# Side chains at the interface of a helical minibinder

The starting design is a 79-residue minibinder that lays helices 1 and 3 against a mostly helical face of its target, the archaeal UPF0147 protein GACE_1992.

Target sequence: MNEVLETLDRIIHDDSVPRNVRKTAGEIKEDLLAGGDISLKAASAISILEDLSADPNLPMHVRTMIWNLVSNLERLTVQ

Starting binder: DLDDEELADAQFKENLMGLLRQLAEIFGPRLSDKDRKEMEKDRDEIIALTKDGKLSVDELADKFRKWYKKTKKEVRAAQ

Computed backbone of the complex, before any changes:
Amino acid sequence: MNEVLETLDRIIHDDSVPRNVRKTAGEIKEDLLAGGDISLKAASAISILEDLSADPNLPMHVRTMIWNLVSNLERLTVQ
Amino acid sequence: DLDDEELADAQFKENLMGLLRQLAEIFGPRLSDKDRKEMEKDRDEIIALTKDGKLSVDELADKFRKWYKKTKKEVRAAQ
């Protein structure tokens, strides 16, 4: 969880990251902090981020940040 | 010595190779022995091709995405 939140914060506050990506990261962070079924919320976030990463116009370092986030979220989907 | 593009490409390749290893550790316990061995073999092949300079950034990203999707599909099928 802490690694996920740290990665989300890096994305949210990185001006080199497109605004739509920063907004999506903020929404994911709020959803995770609201509690509930973290495994389900992590799976939902991964689906959103996979769709986002398919945009070929994203800078390479942004795509890397997204995949690092996905990797950390996959740890939270353990049932 | 390396220009900015070459450095960015090398960093992206190193990051994606690291992600292949991290995700294999996360997914491995969730797979059958057969699927896990196949996933690890595919991971090792992608890493070897990348280290041998045989994959461009775009080719590595494509192979990583396909490996990830195939592995997740196998994880879902095992549940």
């Amino acid at each position: 969880m802490n690694e996920v939140l740290e990665t989300l914060d890096r994305i949210i506050h990185d001006d080199s990251v497109p605004r739509n990506v920063r907004k999506t990261a903020g929404e994911i962070k709020e959803d995770l902090l609201a509690g509930g079924d973290i495994s389900l919320k992590a799976a939902s976030a991964i689906s959103i981020l996979e769709d986002l990463s398919a945009d070929p116009n994203l800078p390479m370092h942004v795509r890397t940040m997204i995949w690092n986030l996905v990797s950390n979220l996959e740890r939270l989907t353990v049932q | 010595d390396l220009d900015d593009e070459e450095l960015a490409d090398a960093q992206f390749k190193e990051n994606l190779m690291g992600l292949l290893r991290q995700l294999a550790e996360i997914f491995g316990p969730r797979l059958s022995d057969k699927d896990r061995k196949e996933m690890e073999k595919d991971r090792d092949e992608i890493i070897a091709l990348t280290k041998d300079g045989k994959l461009s950034v775009d080719e590595l990203a494509d192979k990583f995405r396909k490996w990830y999707k195939k592995t997740k599909k196998e994880v879902r099928a095992a549940q």

Along binder helix 1, Phe12, Asn15 and Leu19 cover the target's Met60, Thr64, Trp67 and Asn68. Farther along, Leu23, Ile26, Phe27 and Arg30 gather around target Glu74. From helix 3, Phe64 rests on target Trp67, while Tyr68 and Lys72 make polar contacts with target Glu50 and Glu74.

All structures and binding effects here are predictions, not measurements, and may be mistaken. Each design is compared with its parent, the best design so far.

## Leucine 19 and the face of helix 3

The variant combining alanine 8 to isoleucine with leucine 19 to serine is predicted to bind far worse. In the parent, Ala8 only grazes target Met60, whereas Leu19 lies against target Trp67 and Asn68. The variant cannot be placed reliably. Losing leucine's nonpolar surface is a likely cause, though the substitutions are not tested separately.

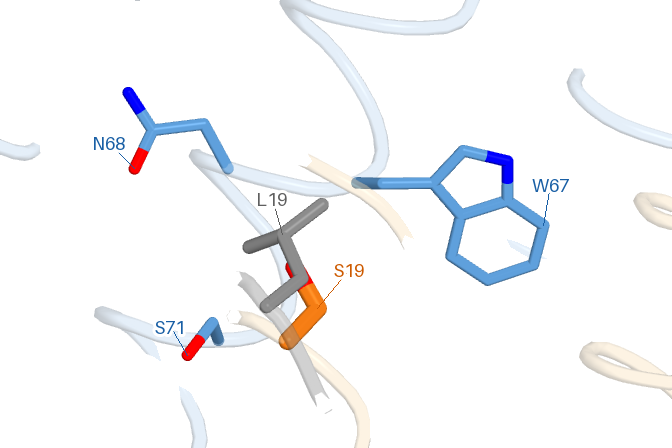
Leucine 19 to serine, with the old side chain gray, the new one orange, and target Trp67, Asn68 and Ser71 blue. Each close-up shows one of several predicted models, with close polar atoms joined by dashes; only those that persist from model to model count as bonds in the text.

Our model estimates that glutamine 22 to threonine together with lysine 72 to histidine greatly diminishes binding. Position 22 stays marginal. Lys72 forms salt bridges with target Glu50 and Glu74, but the shorter, mostly uncharged histidine only hydrogen bonds to Glu74. The lost charge may matter most, although either substitution could contribute.

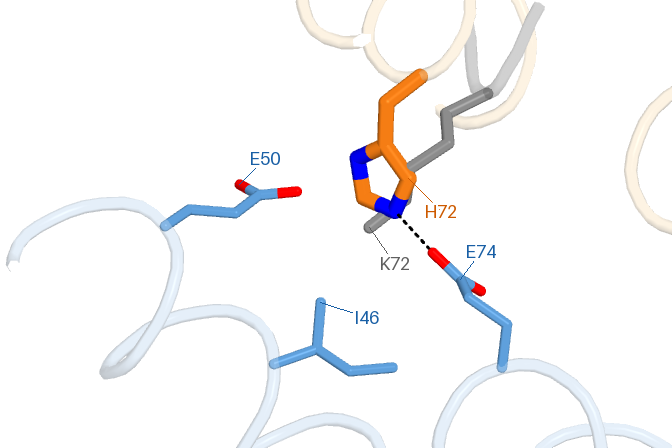
Lysine 72 to histidine, beside target Ile46, Glu50 and Glu74.

The valine 57 to isoleucine substitution is about neutral for predicted affinity. The extra carbon turns a glancing contact with target Met60 into packing, and binder Gln22 gains a hydrogen bond to target Ser71. These gains apparently add little, and the parent stays.

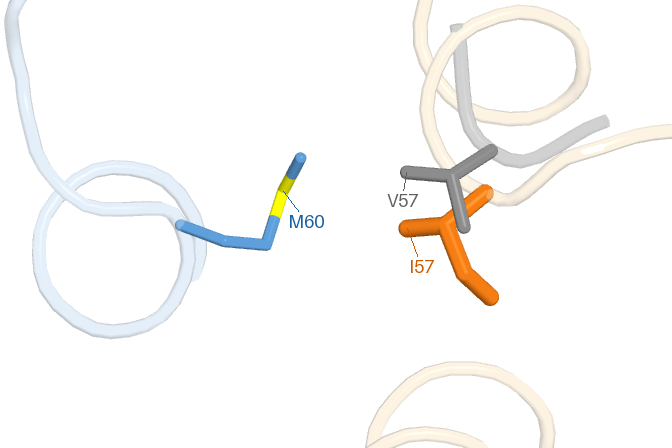
Valine 57 to isoleucine, beside target Met60.

With phenylalanine 64 to valine on the binder, computed affinity decreases relative to the parent. The phenyl ring reaches target Trp67, while valine makes no lasting contact with the target. New contacts from binder Phe12 and Gln22 seem unable to replace the aromatic packing.

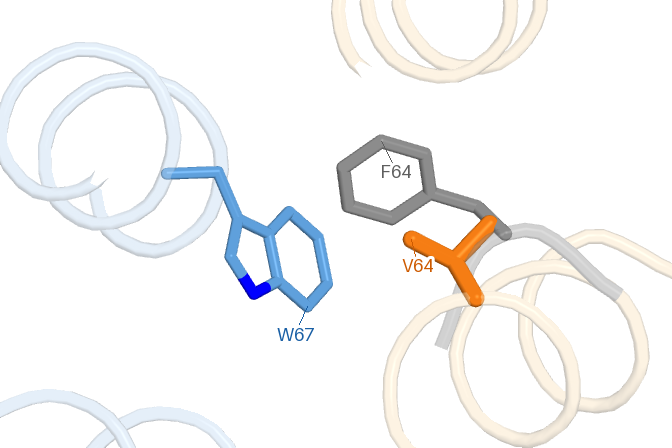
Phenylalanine 64 to valine, with target Trp67.

The lysine 72 to tyrosine variant is predicted to bind far worse. Lysine pairs with target Glu50 and Glu74, and with tyrosine no dependable binding arrangement emerges. Like the histidine design, this suggests that the acidic patch favors a flexible, positive side chain over a neutral ring.

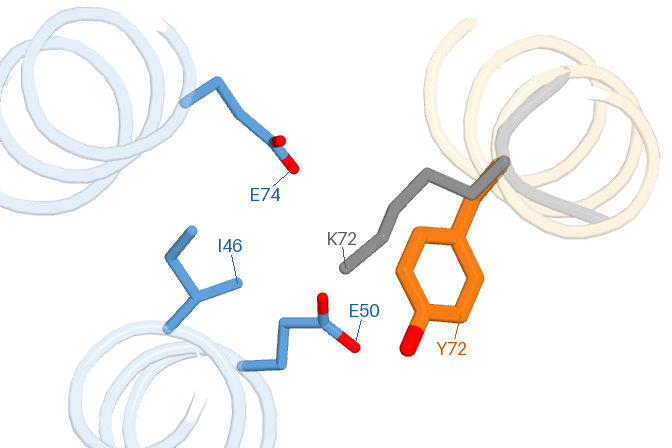
Lysine 72 to tyrosine, overlaid on the parent's pose, with target Ile46, Glu50 and Glu74.

Our model estimates that arginine 65 to methionine boosts binding. Arginine only brushes target Trp67, whereas methionine packs against it, plausibly because a flexible, nonpolar chain suits the indole ring. Elsewhere, binder Gln22 hydrogen bonds to target Ser71, and binder Arg30 bonds to the backbone of target Thr77 while shifting its packing from target Val78 to Gln79. This design becomes the parent.

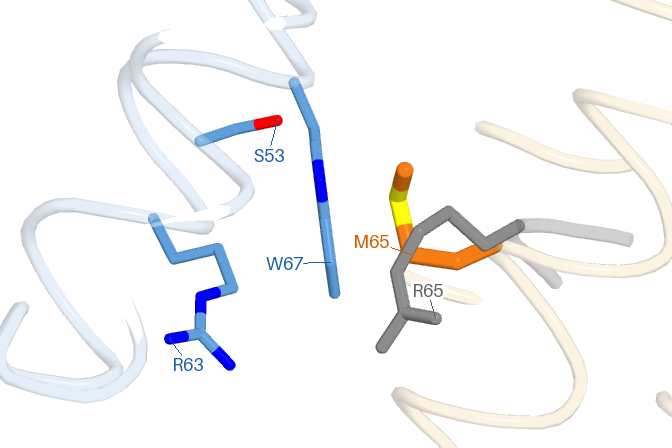
Arginine 65 to methionine, with target Ser53, Arg63 and Trp67.

## The rim and the far end of helix 1

The lysine 13 to arginine substitution leaves predicted affinity about the same. Neither side chain holds a contact with the target, and the charge is conserved, so the target probably sees little difference. Lysine stays.

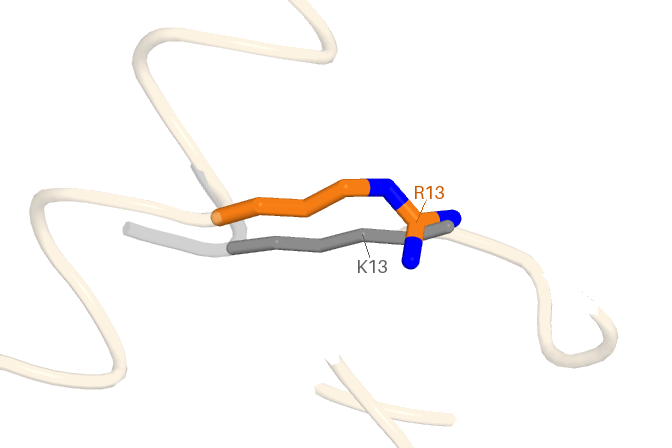
Lysine 13 to arginine, with no target residue near enough to draw.

With glutamine 79 to histidine on the binder, computed affinity roughly matches the parent's. This terminal residue skims the target's Val78 and Gln79 before the change, and only the latter afterward. Binder Lys72 also loses its packing against target Glu74, at no evident cost. The substitution is not kept.

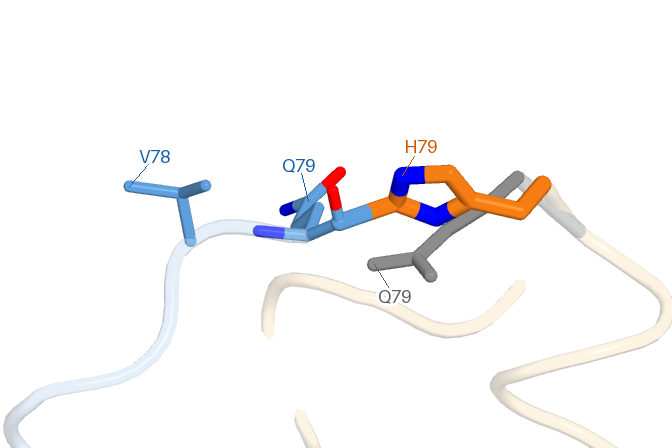
Binder glutamine 79 to histidine, near target Val78 and Gln79.

The isoleucine 26 to tryptophan variant is expected to bind far worse. Tryptophan keeps isoleucine's contacts with target Glu74 and Arg75 and adds Val78. However, binder Gln22 loses its hydrogen bond to target Ser71, and target Glu74 loses packing from binder Leu23 and a backbone hydrogen bond from binder Arg30. The bulky ring seems to displace its neighbors.

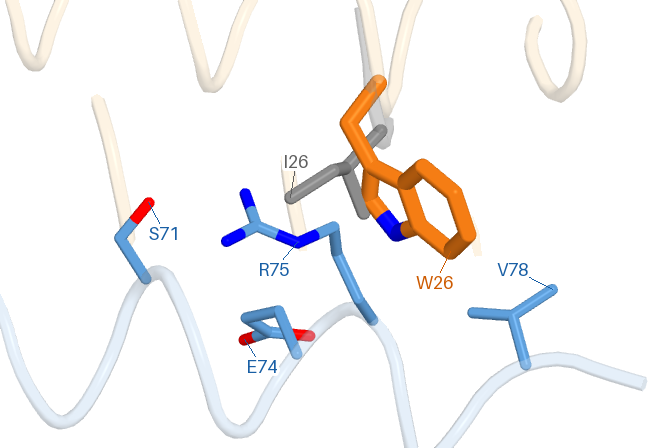
Isoleucine 26 to tryptophan, with target Ser71, Glu74, Arg75 and Val78.

Our model estimates that arginine 76 to methionine hardly changes binding. A salt bridge to target Glu50 disappears, and methionine finds no stable partner. That ion pair appears dispensable, perhaps because water competes for it. The parent is unchanged.

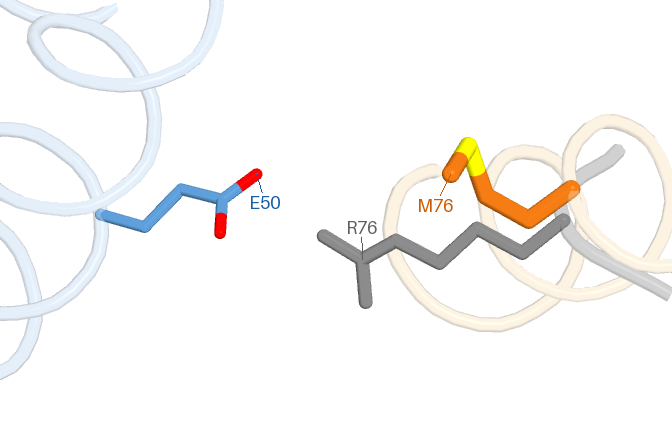
Arginine 76 to methionine, with target Glu50.

## The target's Met60 and Glu74 patches

The alanine 61 to leucine substitution reduces predicted affinity. Alanine fits against target Met60 and Trp67, but leucine meets target Arg63 instead. Target Trp67 also loses binder Phe12 while gaining binder Tyr68. The space seems better suited to a small side chain.

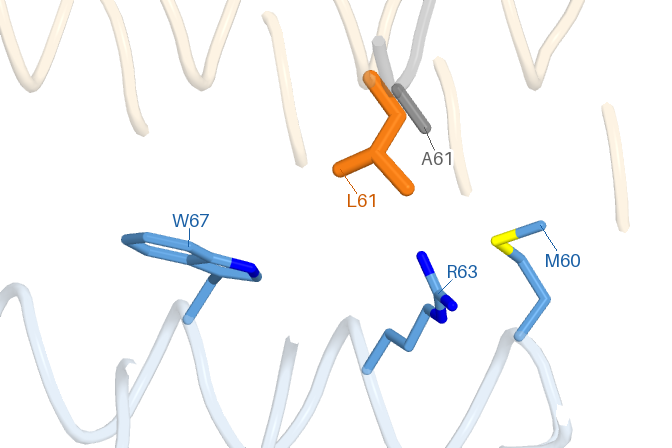
Alanine 61 to leucine, with target Met60, Arg63 and Trp67.

With isoleucine 26 to glycine, computed affinity falls below the parent's. Packing against target Glu74 and Arg75 gives way to a faint touch on Val78, and binder Arg30 loses its hydrogen bonds to target Glu74 and Thr77. Taken with tryptophan, this suggests that a medium-sized residue here helps position Arg30.

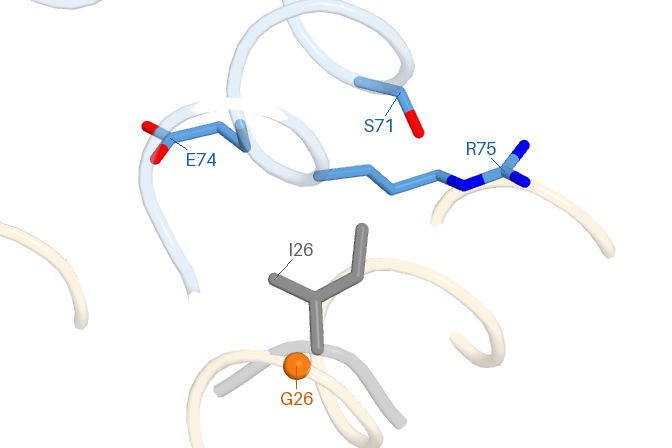
Isoleucine 26 to glycine, with target Ser71, Glu74 and Arg75.

The phenylalanine 12 to leucine variant is predicted to bind about as well. Leucine keeps target Met60 and trades Trp67 for His61 and Thr64, while binder Arg30 loses its bond to the backbone of target Thr77. Either hydrophobic side chain seems adequate, and phenylalanine remains.

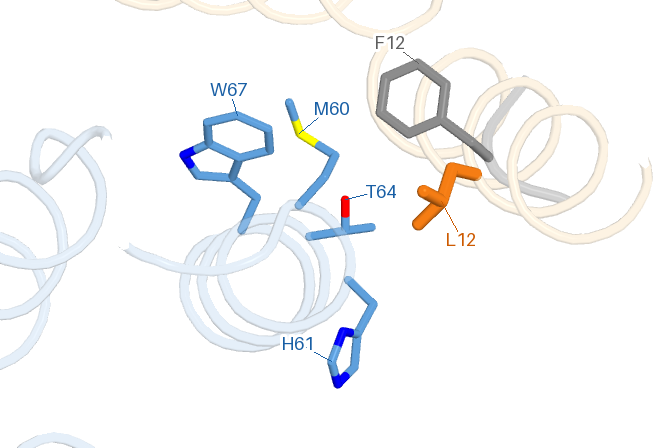
Phenylalanine 12 to leucine, with target Met60, His61, Thr64 and Trp67.

Our model estimates that phenylalanine 27 to leucine strengthens binding. The ring presses on target Glu74, which leucine scarcely reaches. Binder Arg30 gains a salt bridge with that glutamate, although binder Lys72 loses its bridge to target Glu50. Removing the ring may give Arg30 access to the carboxylate. This design becomes the parent.

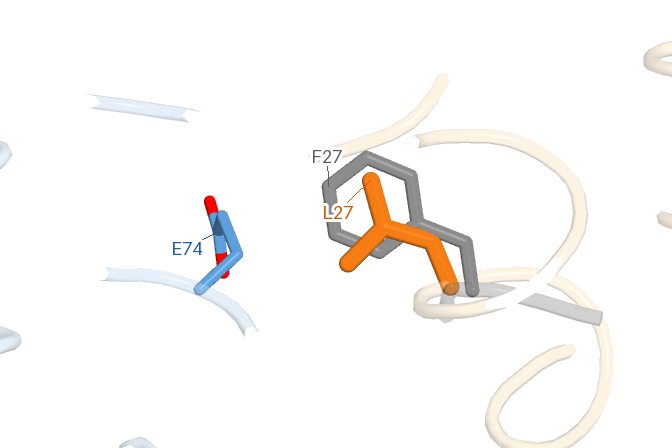
Phenylalanine 27 to leucine, beside target Glu74.

## Along helix 1 and the start of helix 3

Substituting leucine 19 to methionine along with isoleucine 26 to valine sharply reduces predicted affinity. Position 19 still meets target Trp67 and Asn68, and position 26 still meets target Glu74 and Arg75. Binder Gln22 gains hydrogen bonds to target Asn72 and the Ser71 backbone, while binder Arg30 loses its bond to the backbone of target Thr77. These shifts neither explain so large a drop nor single out a substitution.

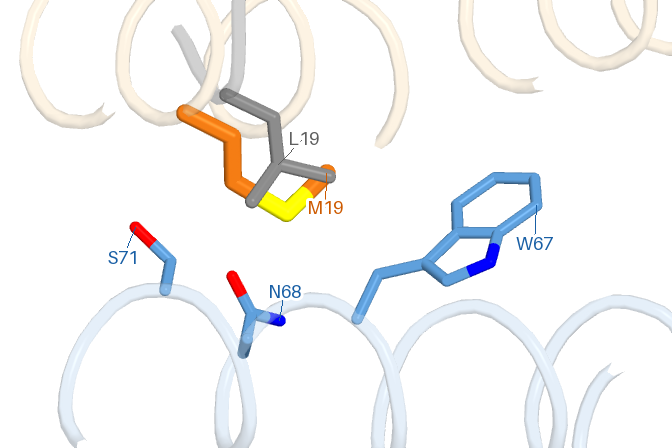
Leucine 19 to methionine, with target Trp67, Asn68 and Ser71.

With aspartate 3 to serine and valine 57 to glutamine, computed affinity rises above the parent's. Before and after, position 3 stays clear of the target and position 57 only grazes target Met60. Binder Phe12 loses its packing against target Trp67. The contacts do not account for the gain, and neither substitution can be credited alone. Both are carried forward.

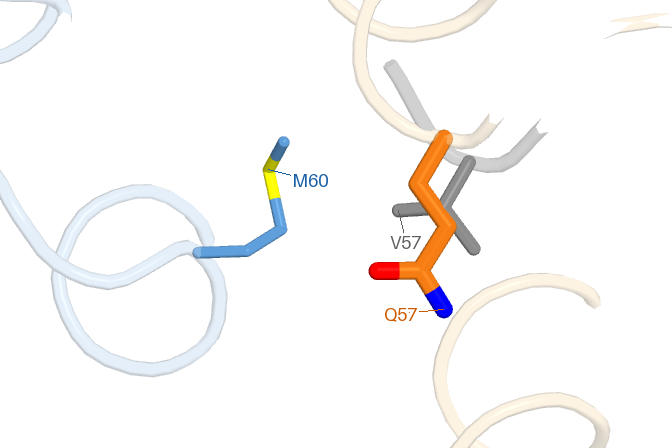
Valine 57 to glutamine, beside target Met60.

The asparagine 15 to glutamate variant is expected to bind about as well. Asparagine rests on target Thr64 and hydrogen bonds to Asn68. Glutamate instead hydrogen bonds to target Thr64, which binder Phe12 now also contacts. The exchange looks even, and asparagine stays.

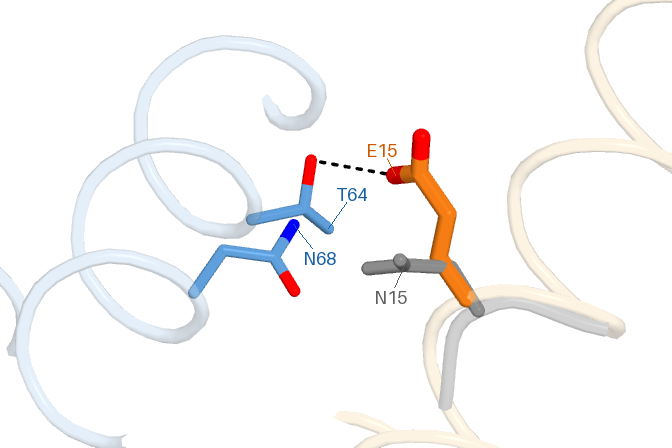
Asparagine 15 to glutamate, with target Thr64 and Asn68.

## The whole interface

The best design carries aspartate 3 to serine, phenylalanine 27 to leucine, valine 57 to glutamine and arginine 65 to methionine. It is predicted to bind far better than the start, with a confidently modeled interface.

Final binder: DLSDEELADAQFKENLMGLLRQLAEILGPRLSDKDRKEMEKDRDEIIALTKDGKLSQDELADKFMKWYKKTKKEVRAAQ

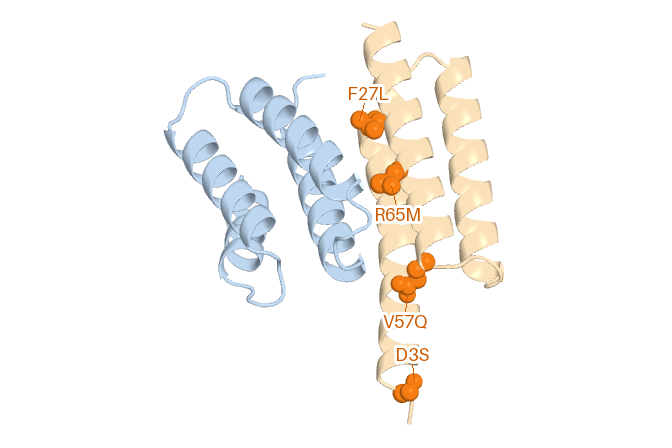
The final complex, with the target pale blue, the binder pale orange, and side chains that differ from the start as orange spheres.

The predictions favor a nonpolar surround for target Trp67, built from binder Leu16, Leu19, Ala61, Phe64 and Met65. They prefer a large ring at 64, a small side chain at 61 and methionine over arginine at 65. Position 12, against target Met60, accepts phenylalanine or leucine.

Around target Glu74, they favor positive charge from binder Lys72 and Arg30, supported by isoleucine at 26 and leucine rather than phenylalanine at 27. Binder Leu23 adds packing, Tyr68 hydrogen bonds to target Glu50 and Glu74, and binder Gln22 bonds to target Ser71. The roles of binder Leu16, Leu23, Arg30 and Tyr68 rest on modeled contacts alone.

The predictions argue against a neutral ring at 72, very large or very small residues at 26, leucine's bulk at 61 and a shortened side chain at 64. Replacing Leu19 also looks risky, although it is only changed in combination. Positions 13, 15, 76 and 79 tolerate the substitutions tried.